The target is 2-dehydro-3-deoxyphosphogluconate aldolase from Atopobiaceae.

Target sequence: MAATEEDPKKALGLRLAHVGINGGTPENAEKITKQLGTLLGLGTTELAPSYFVDTYIEIMKGAGRGEKGHIGFHVDDIDAAQKWFEDRGFEFNEESRAKFPDGSTHLIYFKDEIGGFSIHLTVDE

Starting nanobody, numbered sequentially along the chain: QVQLQESGGGLVQAGGSLRLSCAASGNTRGFYDVGWYRQAPGKEREFVAAILGDGSTYYADSVKGRFTISRDNAKNTVYLQMNSLKPEDTAVYYCASGRLRYWGQGTQVTVSS

Computed backbone of the complex, before any changes:
Amino acid sequence: MAATEEDPKKALGLRLAHVGINGGTPENAEKITKQLGTLLGLGTTELAPSYFVDTYIEIMKGAGRGEKGHIGFHVDDIDAAQKWFEDRGFEFNEESRAKFPDGSTHLIYFKDEIGGFSIHLTVDE
Amino acid sequence: QVQLQESGGGLVQAGGSLRLSCAASGNTRGFYDVGWYRQAPGKEREFVAAILGDGSTYYADSVKGRFTISRDNAKNTVYLQMNSLKPEDTAVYYCASGRLRYWGQGTQVTVSS
């Protein structure tokens, strides 16, 4: 499916997965989470490092990746997508690679921040 | 869907040790960020420890230095080594994954004084 290189939405399945916000402290992260959950009418989940508002927004209890936070994009096949971006001159942070138990990649971050956000690819929806 | 099964609970005297296991089966892609939680009678469920897909670990303050979480991906299993157990650690222990969508049935830990 390297059929077209002009449109990554078609070639890679590229779409927004979620946005990460750095809460800085657990108390502030909880506050942000409650505000967003109330505003949007969505359920929230507390995990060890973070909260989620539905699947859309992760709120880190501490600093998290990226100065301002992180933005995750879904791709159908991370290995193919990584090559697609590398062929275009972009680099990844290999130390950030998270794997499923079967060894396949769950997510990986680009090397550089953009606008204060760390950017990652993921197979999460 | 991933299925989770805890084991290793039991009765132990204060100061003793237990090792809990959380074994995953089915679609193990739901087994990448794994947490242990516990619930004592009449209390709300509370976080104990977590191990993320990148290997980072987190612990509740009440268990830091006494409990150690680890994983063996070849066996699709996460472990909780519990040392220096106290009566306050008595609870049903649950493992969870998939951003808390998947839970095991729990294993009882009872610490006698």

All structures and binding effects below are computed predictions, and nothing has been measured.

G53A, in the binder's CDR2, gives a poorer predicted binder than the starting design. The glycine only grazes target K99, and alanine does no more than that, while binder F31 loses its packing against target P101. The added methyl may nudge the neighboring loops without gaining anything in return. The starting design remains the current lead.

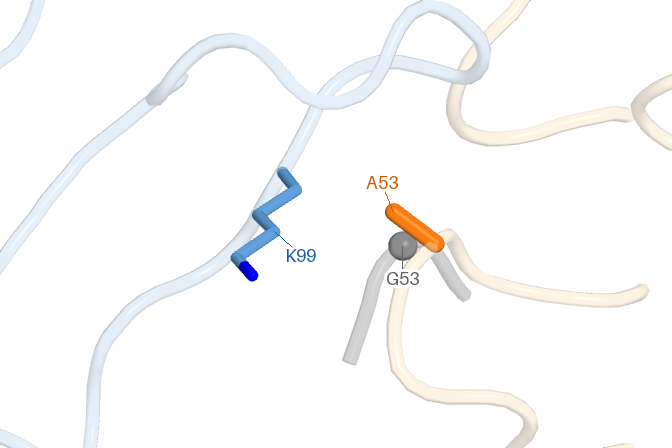
G53A beside target K99, with the old side chain in gray, the new one in orange and target residues in blue. The close-ups each come from a single predicted structure, whose polar contacts are dashed; the text goes by what most predictions agree on, which may be fewer bonds.

With Y58L, also in CDR2, the design is a much poorer predicted binder. The tyrosine rests on A48 and P49 in a target loop, and with leucine there the nanobody has no reliable predicted placement. Aromatic rings stack well against proline, so a likely explanation is that leucine, although hydrophobic, cannot supply the flat face this patch suits.

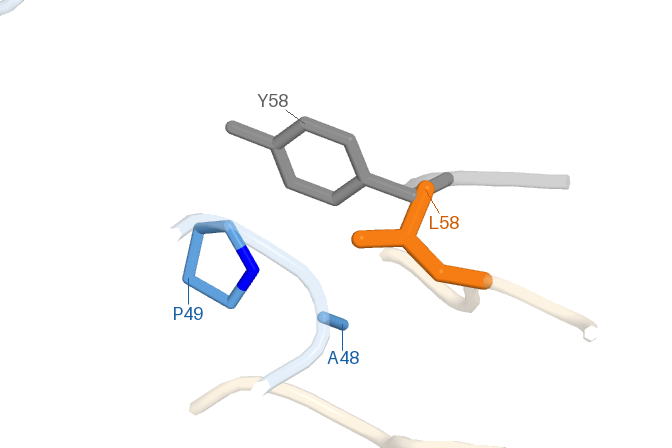
Y58L with target A48 and P49.

F31Y, in CDR1, makes a poorer predicted binder. The phenylalanine packs against target P101, whereas tyrosine only brushes it. The two differ by just a hydroxyl, which may be awkward to accommodate here and may shift the ring away from the proline.

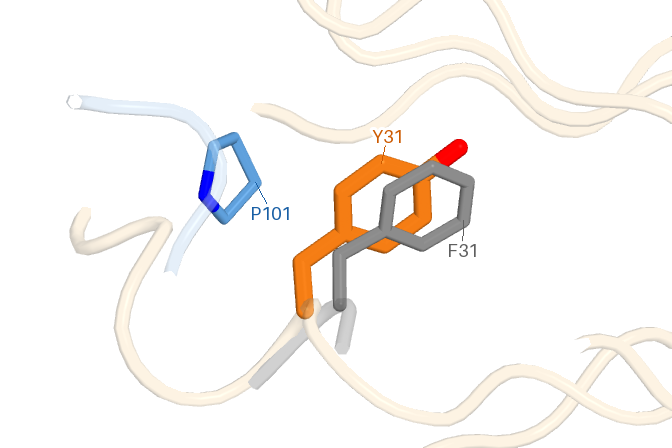
F31Y next to target P101.

Swapping in L52V in CDR2 yields a poorer predicted binder. The leucine makes marginal contact with target P49, and the shorter valine has no consistent contact with the target. Elsewhere, binder Y32 picks up packing on target A98 and K99, while binder F31 loses its packing on P101. This suggests that the leucine helps position the loops around it, and that new contacts need not make up for a disturbed arrangement.

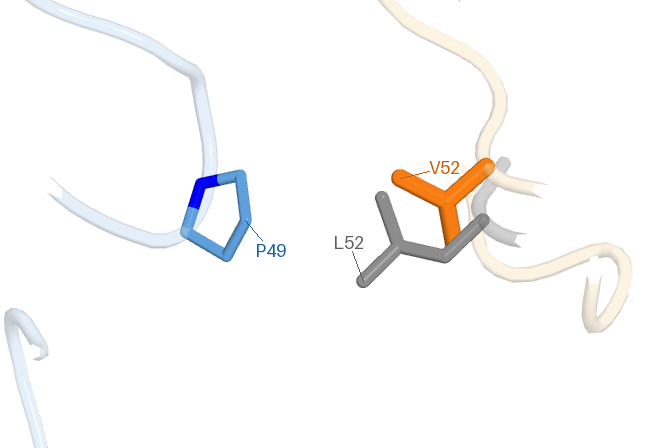
L52V near target P49.

The R29L design, changed in CDR1, is a far poorer predicted binder. The arginine lies against target F100, forms a salt bridge with target D102 and hydrogen-bonds to target S104. With leucine, no dependable binding pose emerges. Leucine keeps some hydrophobic bulk but gives up the reach, charge and hydrogen-bonding ability, any of which could matter along this partly polar loop.

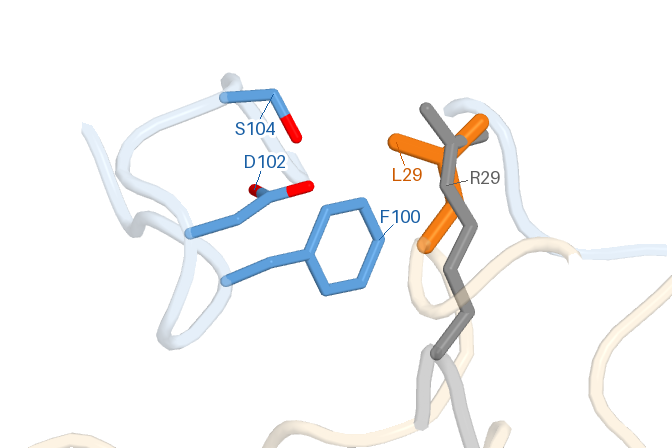
R29L with target F100, D102 and S104.

Y32A, another CDR1 swap, produces a better predicted binder and becomes the current lead. The tyrosine packs against target F100 and H106, and alanine packs against the same residues despite being much smaller. The contacts alone don't explain the gain. One possibility is that the tyrosine crowds this spot and a methyl lets the surfaces settle together more comfortably.

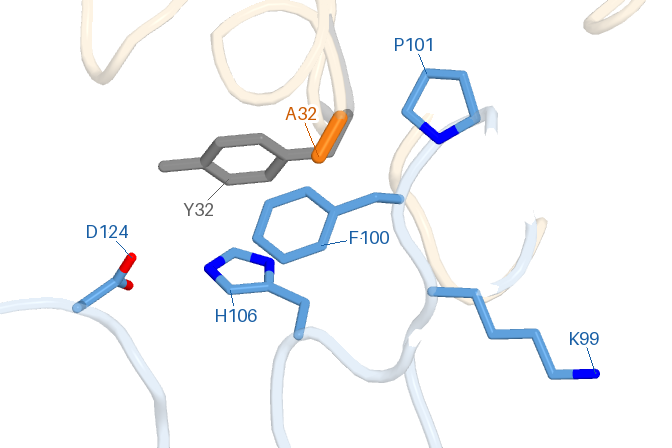
Y32A among target K99, F100, P101, H106 and D124.

Adding Y58I to that lead gives a much poorer predicted binder. The tyrosine still sits on target A48 and P49 in the lead, but the isoleucine variant cannot be placed on the target with confidence. Like leucine, isoleucine is branched and aliphatic, which strengthens the inference that this position needs a particular shape as well as hydrophobicity.

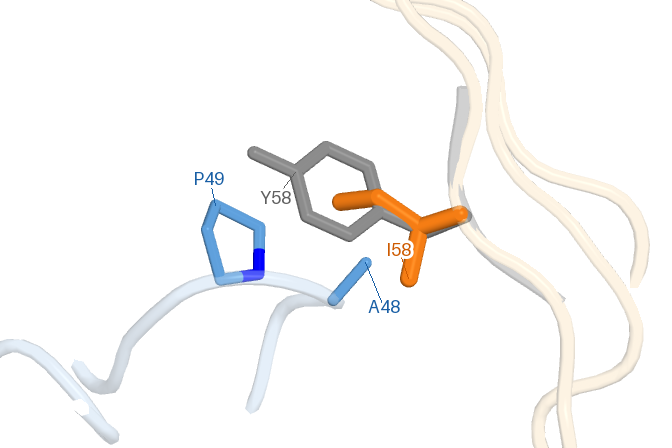
Y58I by target A48 and P49, with the variant overlaid on the earlier design's pose.

Y58F is about as good a predicted binder as the current lead. Phenylalanine packs on target A48 and P49 just as tyrosine does. Taken with the leucine and isoleucine results, this points to the aromatic ring as the useful part, with the hydroxyl apparently dispensable. The lead keeps its tyrosine.

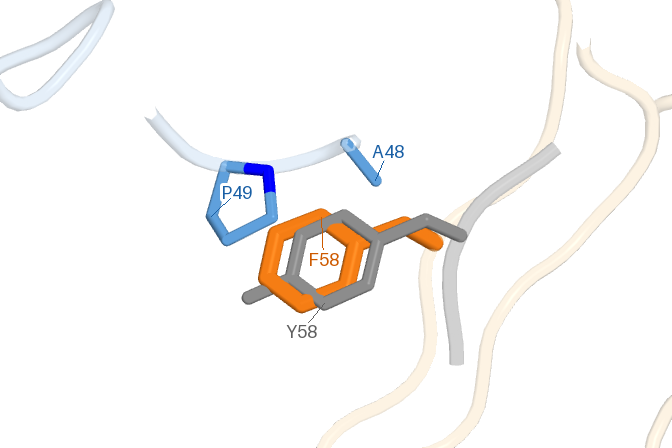
Y58F against target A48 and P49.

D54Y, in CDR2, leaves the design a poorer predicted binder. The aspartate packs on target A98. Tyrosine spreads across target S96, R97 and A98 and hydrogen-bonds to the S96 backbone, which might look like progress. However, binder G53, which in the current lead makes a backbone-to-backbone hydrogen bond with target K99, loses that bond. Such bonds need close, well-aligned main chains, so the bulky ring may win its own contacts at the cost of its neighbor's fit.

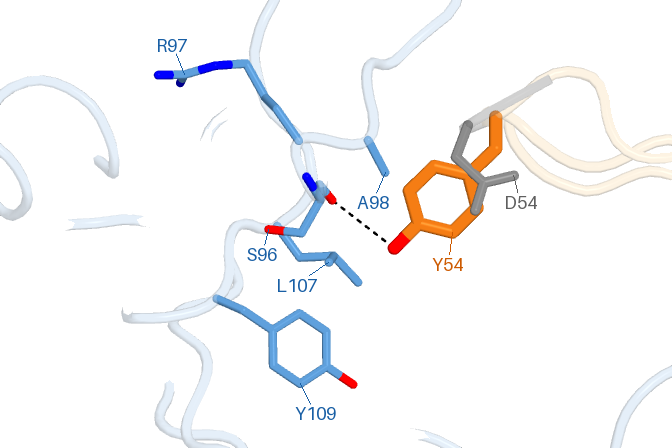
D54Y with target S96, R97, A98, L107 and Y109.

T57L, further along CDR2, is a better predicted binder. Neither threonine nor leucine makes a persistent contact with the target, so the contacts offer no explanation. An indirect effect is conceivable, since the position directly precedes binder Y58 and could influence how that stretch sits. The current lead now carries Y32A+T57L.

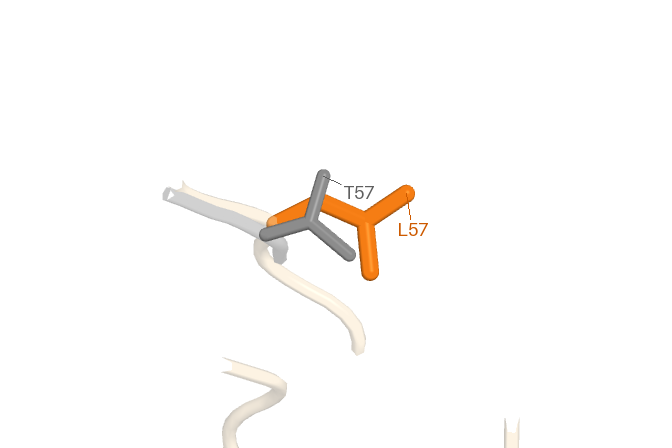
T57L, with no target residue near enough to be drawn.

Putting G53S on this lead makes a better predicted binder. Serine retains the glycine's backbone hydrogen bond with target K99, and it also packs against target H106 and hydrogen-bonds to it. Binder R29 loses its hydrogen bond to target S104 along the way. The contrast with G53A suggests that a side chain here pays off when it brings a small polar group that can engage the histidine. Alanine was tested before Y32A and T57L were present, though, so the surroundings may also contribute to the difference. The current lead becomes Y32A+T57L+G53S.

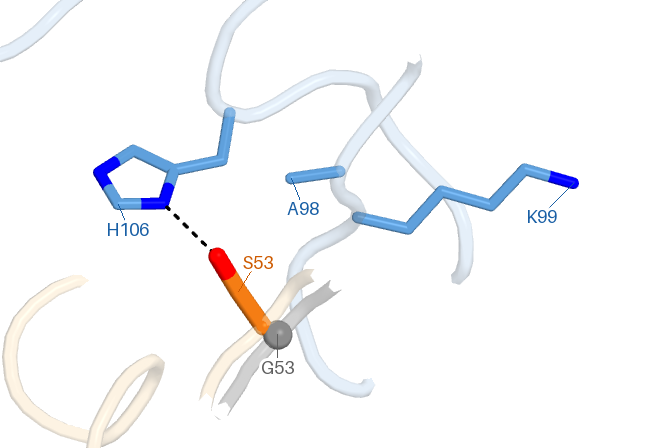
G53S with target A98, K99 and H106.

R29K comes out as a comparable predicted binder, and the lead keeps arginine. By this stage the arginine packs on target F100 without its original bonds to D102 and S104. Lysine keeps the packing and restores a hydrogen bond to S104, with no clear net benefit. Given the earlier leucine result, a long, flexible, positively charged side chain seems to suit this position, even though no single polar bond appears indispensable.

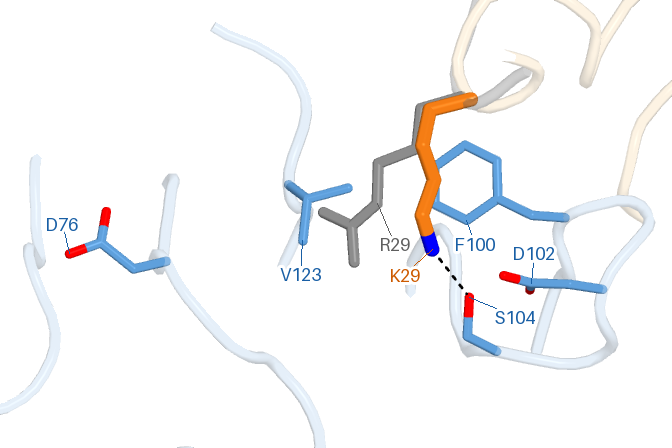
R29K with target D76, F100, D102, S104 and V123.

D54Y, this time on the lead containing S53, is a far poorer predicted binder. The tyrosine packs only on target A98, as the aspartate already does. Meanwhile binder S53 loses both its backbone hydrogen bond with target K99 and its packing on target H106. In both backgrounds, then, tyrosine at 54 breaks the neighboring backbone bond. The penalty may be larger here because position 53 has more to lose and the ring finds no extra contacts to compensate.

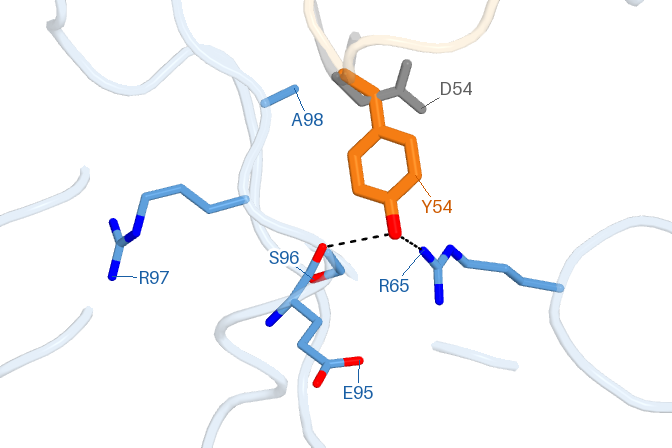
D54Y with target R65, E95, S96, R97 and A98.

In CDR3, R99S results in a much poorer predicted binder. The binder's arginine lies across L47 and F52, both on target strands, and forms a salt bridge with target D124. The serine variant has no trustworthy predicted pose. Arginine can cover a hydrophobic surface with its long stem while presenting a charge at its tip, and serine is presumably too short for the first job and lacks the charge for the second.

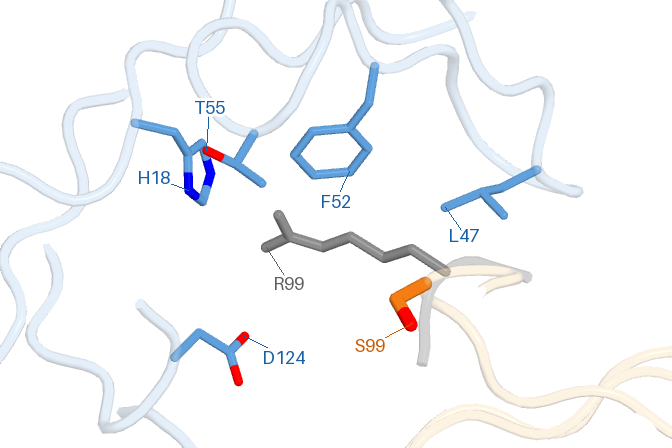
R99S near target H18, L47, F52, T55 and D124, with the variant overlaid on the earlier design's pose.

The Y58T design is a far poorer predicted binder than the current lead. Where tyrosine covers target A48 and P49, threonine leaves the complex without a convincing arrangement. Keeping a hydroxyl on a small side chain does not substitute for the ring. Of the replacements tried here, only the aromatic one preserves predicted binding.

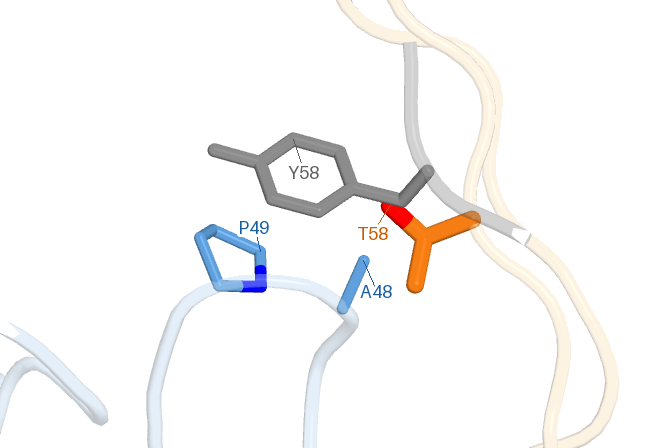
Y58T beside target A48 and P49.

R99E also makes a much poorer predicted binder. In place of the arginine's packing on target L47 and F52 and its salt bridge to target D124, there is no well-defined pose. Glutamate is longer than serine, but in the original arrangement it would bring a negative charge toward the aspartate. Both swaps change size and charge together, so they cannot tell us how much of the arginine's contribution comes from each.

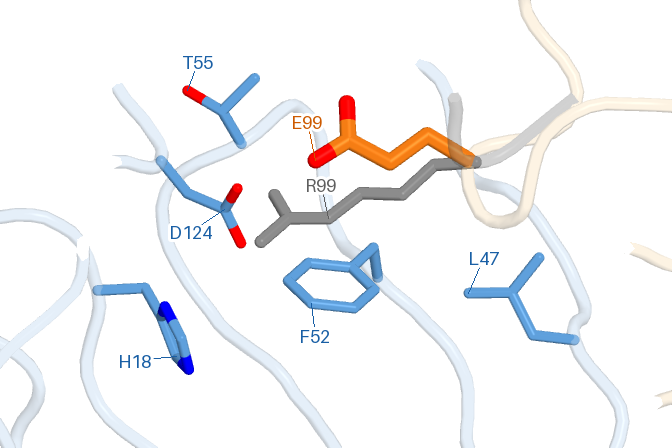
R99E near target H18, L47, F52, T55 and D124, with the variant overlaid on the earlier design's pose.

With F31M, the design is neither a better nor a poorer predicted binder to any clear degree. Methionine touches target P101 only lightly where phenylalanine packs against it, and binder R29 regains its hydrogen bond to target S104. These changes may offset each other. Tyrosine also loosened the P101 contact and fared worse, although in the starting background, so that contact alone does not seem to decide the outcome. The lead keeps phenylalanine.

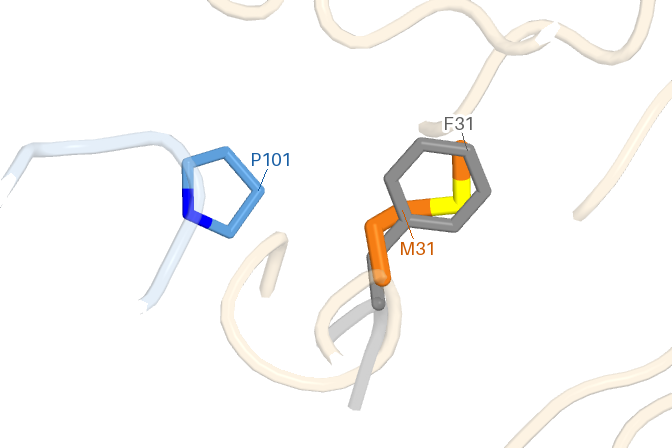
F31M next to target P101.

The best design overall is Y32A+T57L+G53S, a far better predicted binder than the starting nanobody, with a confidently modelled interface.

Final sequence: QVQLQESGGGLVQAGGSLRLSCAASGNTRGFADVGWYRQAPGKEREFVAAILSDGSLYYADSVKGRFTISRDNAKNTVYLQMNSLKPEDTAVYYCASGRLRYWGQGTQVTVSS

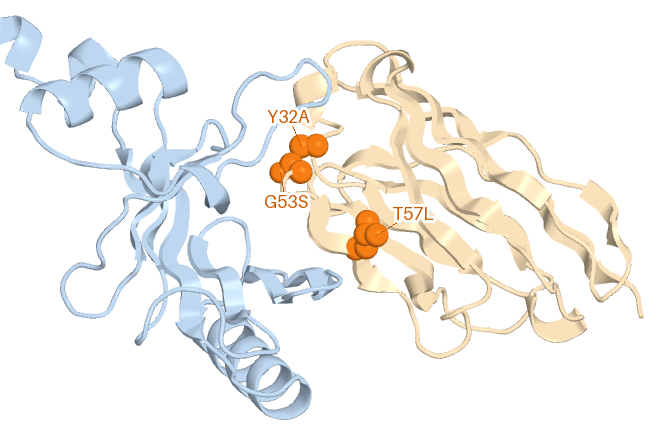
The whole final complex, with the target in pale blue, the binder in pale orange and the side chains that differ from the start as orange spheres.

For this target, the predictions favor a binder that engages two regions. The first runs from target T45 to F52, together with D124. It wants an aromatic ring at binder position 58, either tyrosine or phenylalanine, over target A48 and P49, and an arginine at binder 99 to cover target L47 and F52 while pairing with D124. Binder F47 on target A48 and binder L100 on target T45 and L47 add hydrophobic packing, though neither was varied.

The second region is the target loop from A98 to H106. Here the predictions favor a long, positively charged residue at binder 29 and a small alanine at 32, both against target F100, with phenylalanine or methionine at 31 near target P101. Binder N73 also packs on that proline but was not tested. Serine at binder 53 suits target H106 while preserving the backbone bond to target K99, and aspartate at 54 leaves that bond intact. Leucine is preferred over valine at binder 52 and over threonine at 57, probably for indirect reasons.

The modelled results argue against losing the ring at binder 58, shortening or reversing the charge of the arginine at 99, and placing leucine at 29, tyrosine at 31 or alanine at 53. They also argue against tyrosine at 54, where added bulk appears to cost the close backbone fit next door even when it makes new contacts of its own.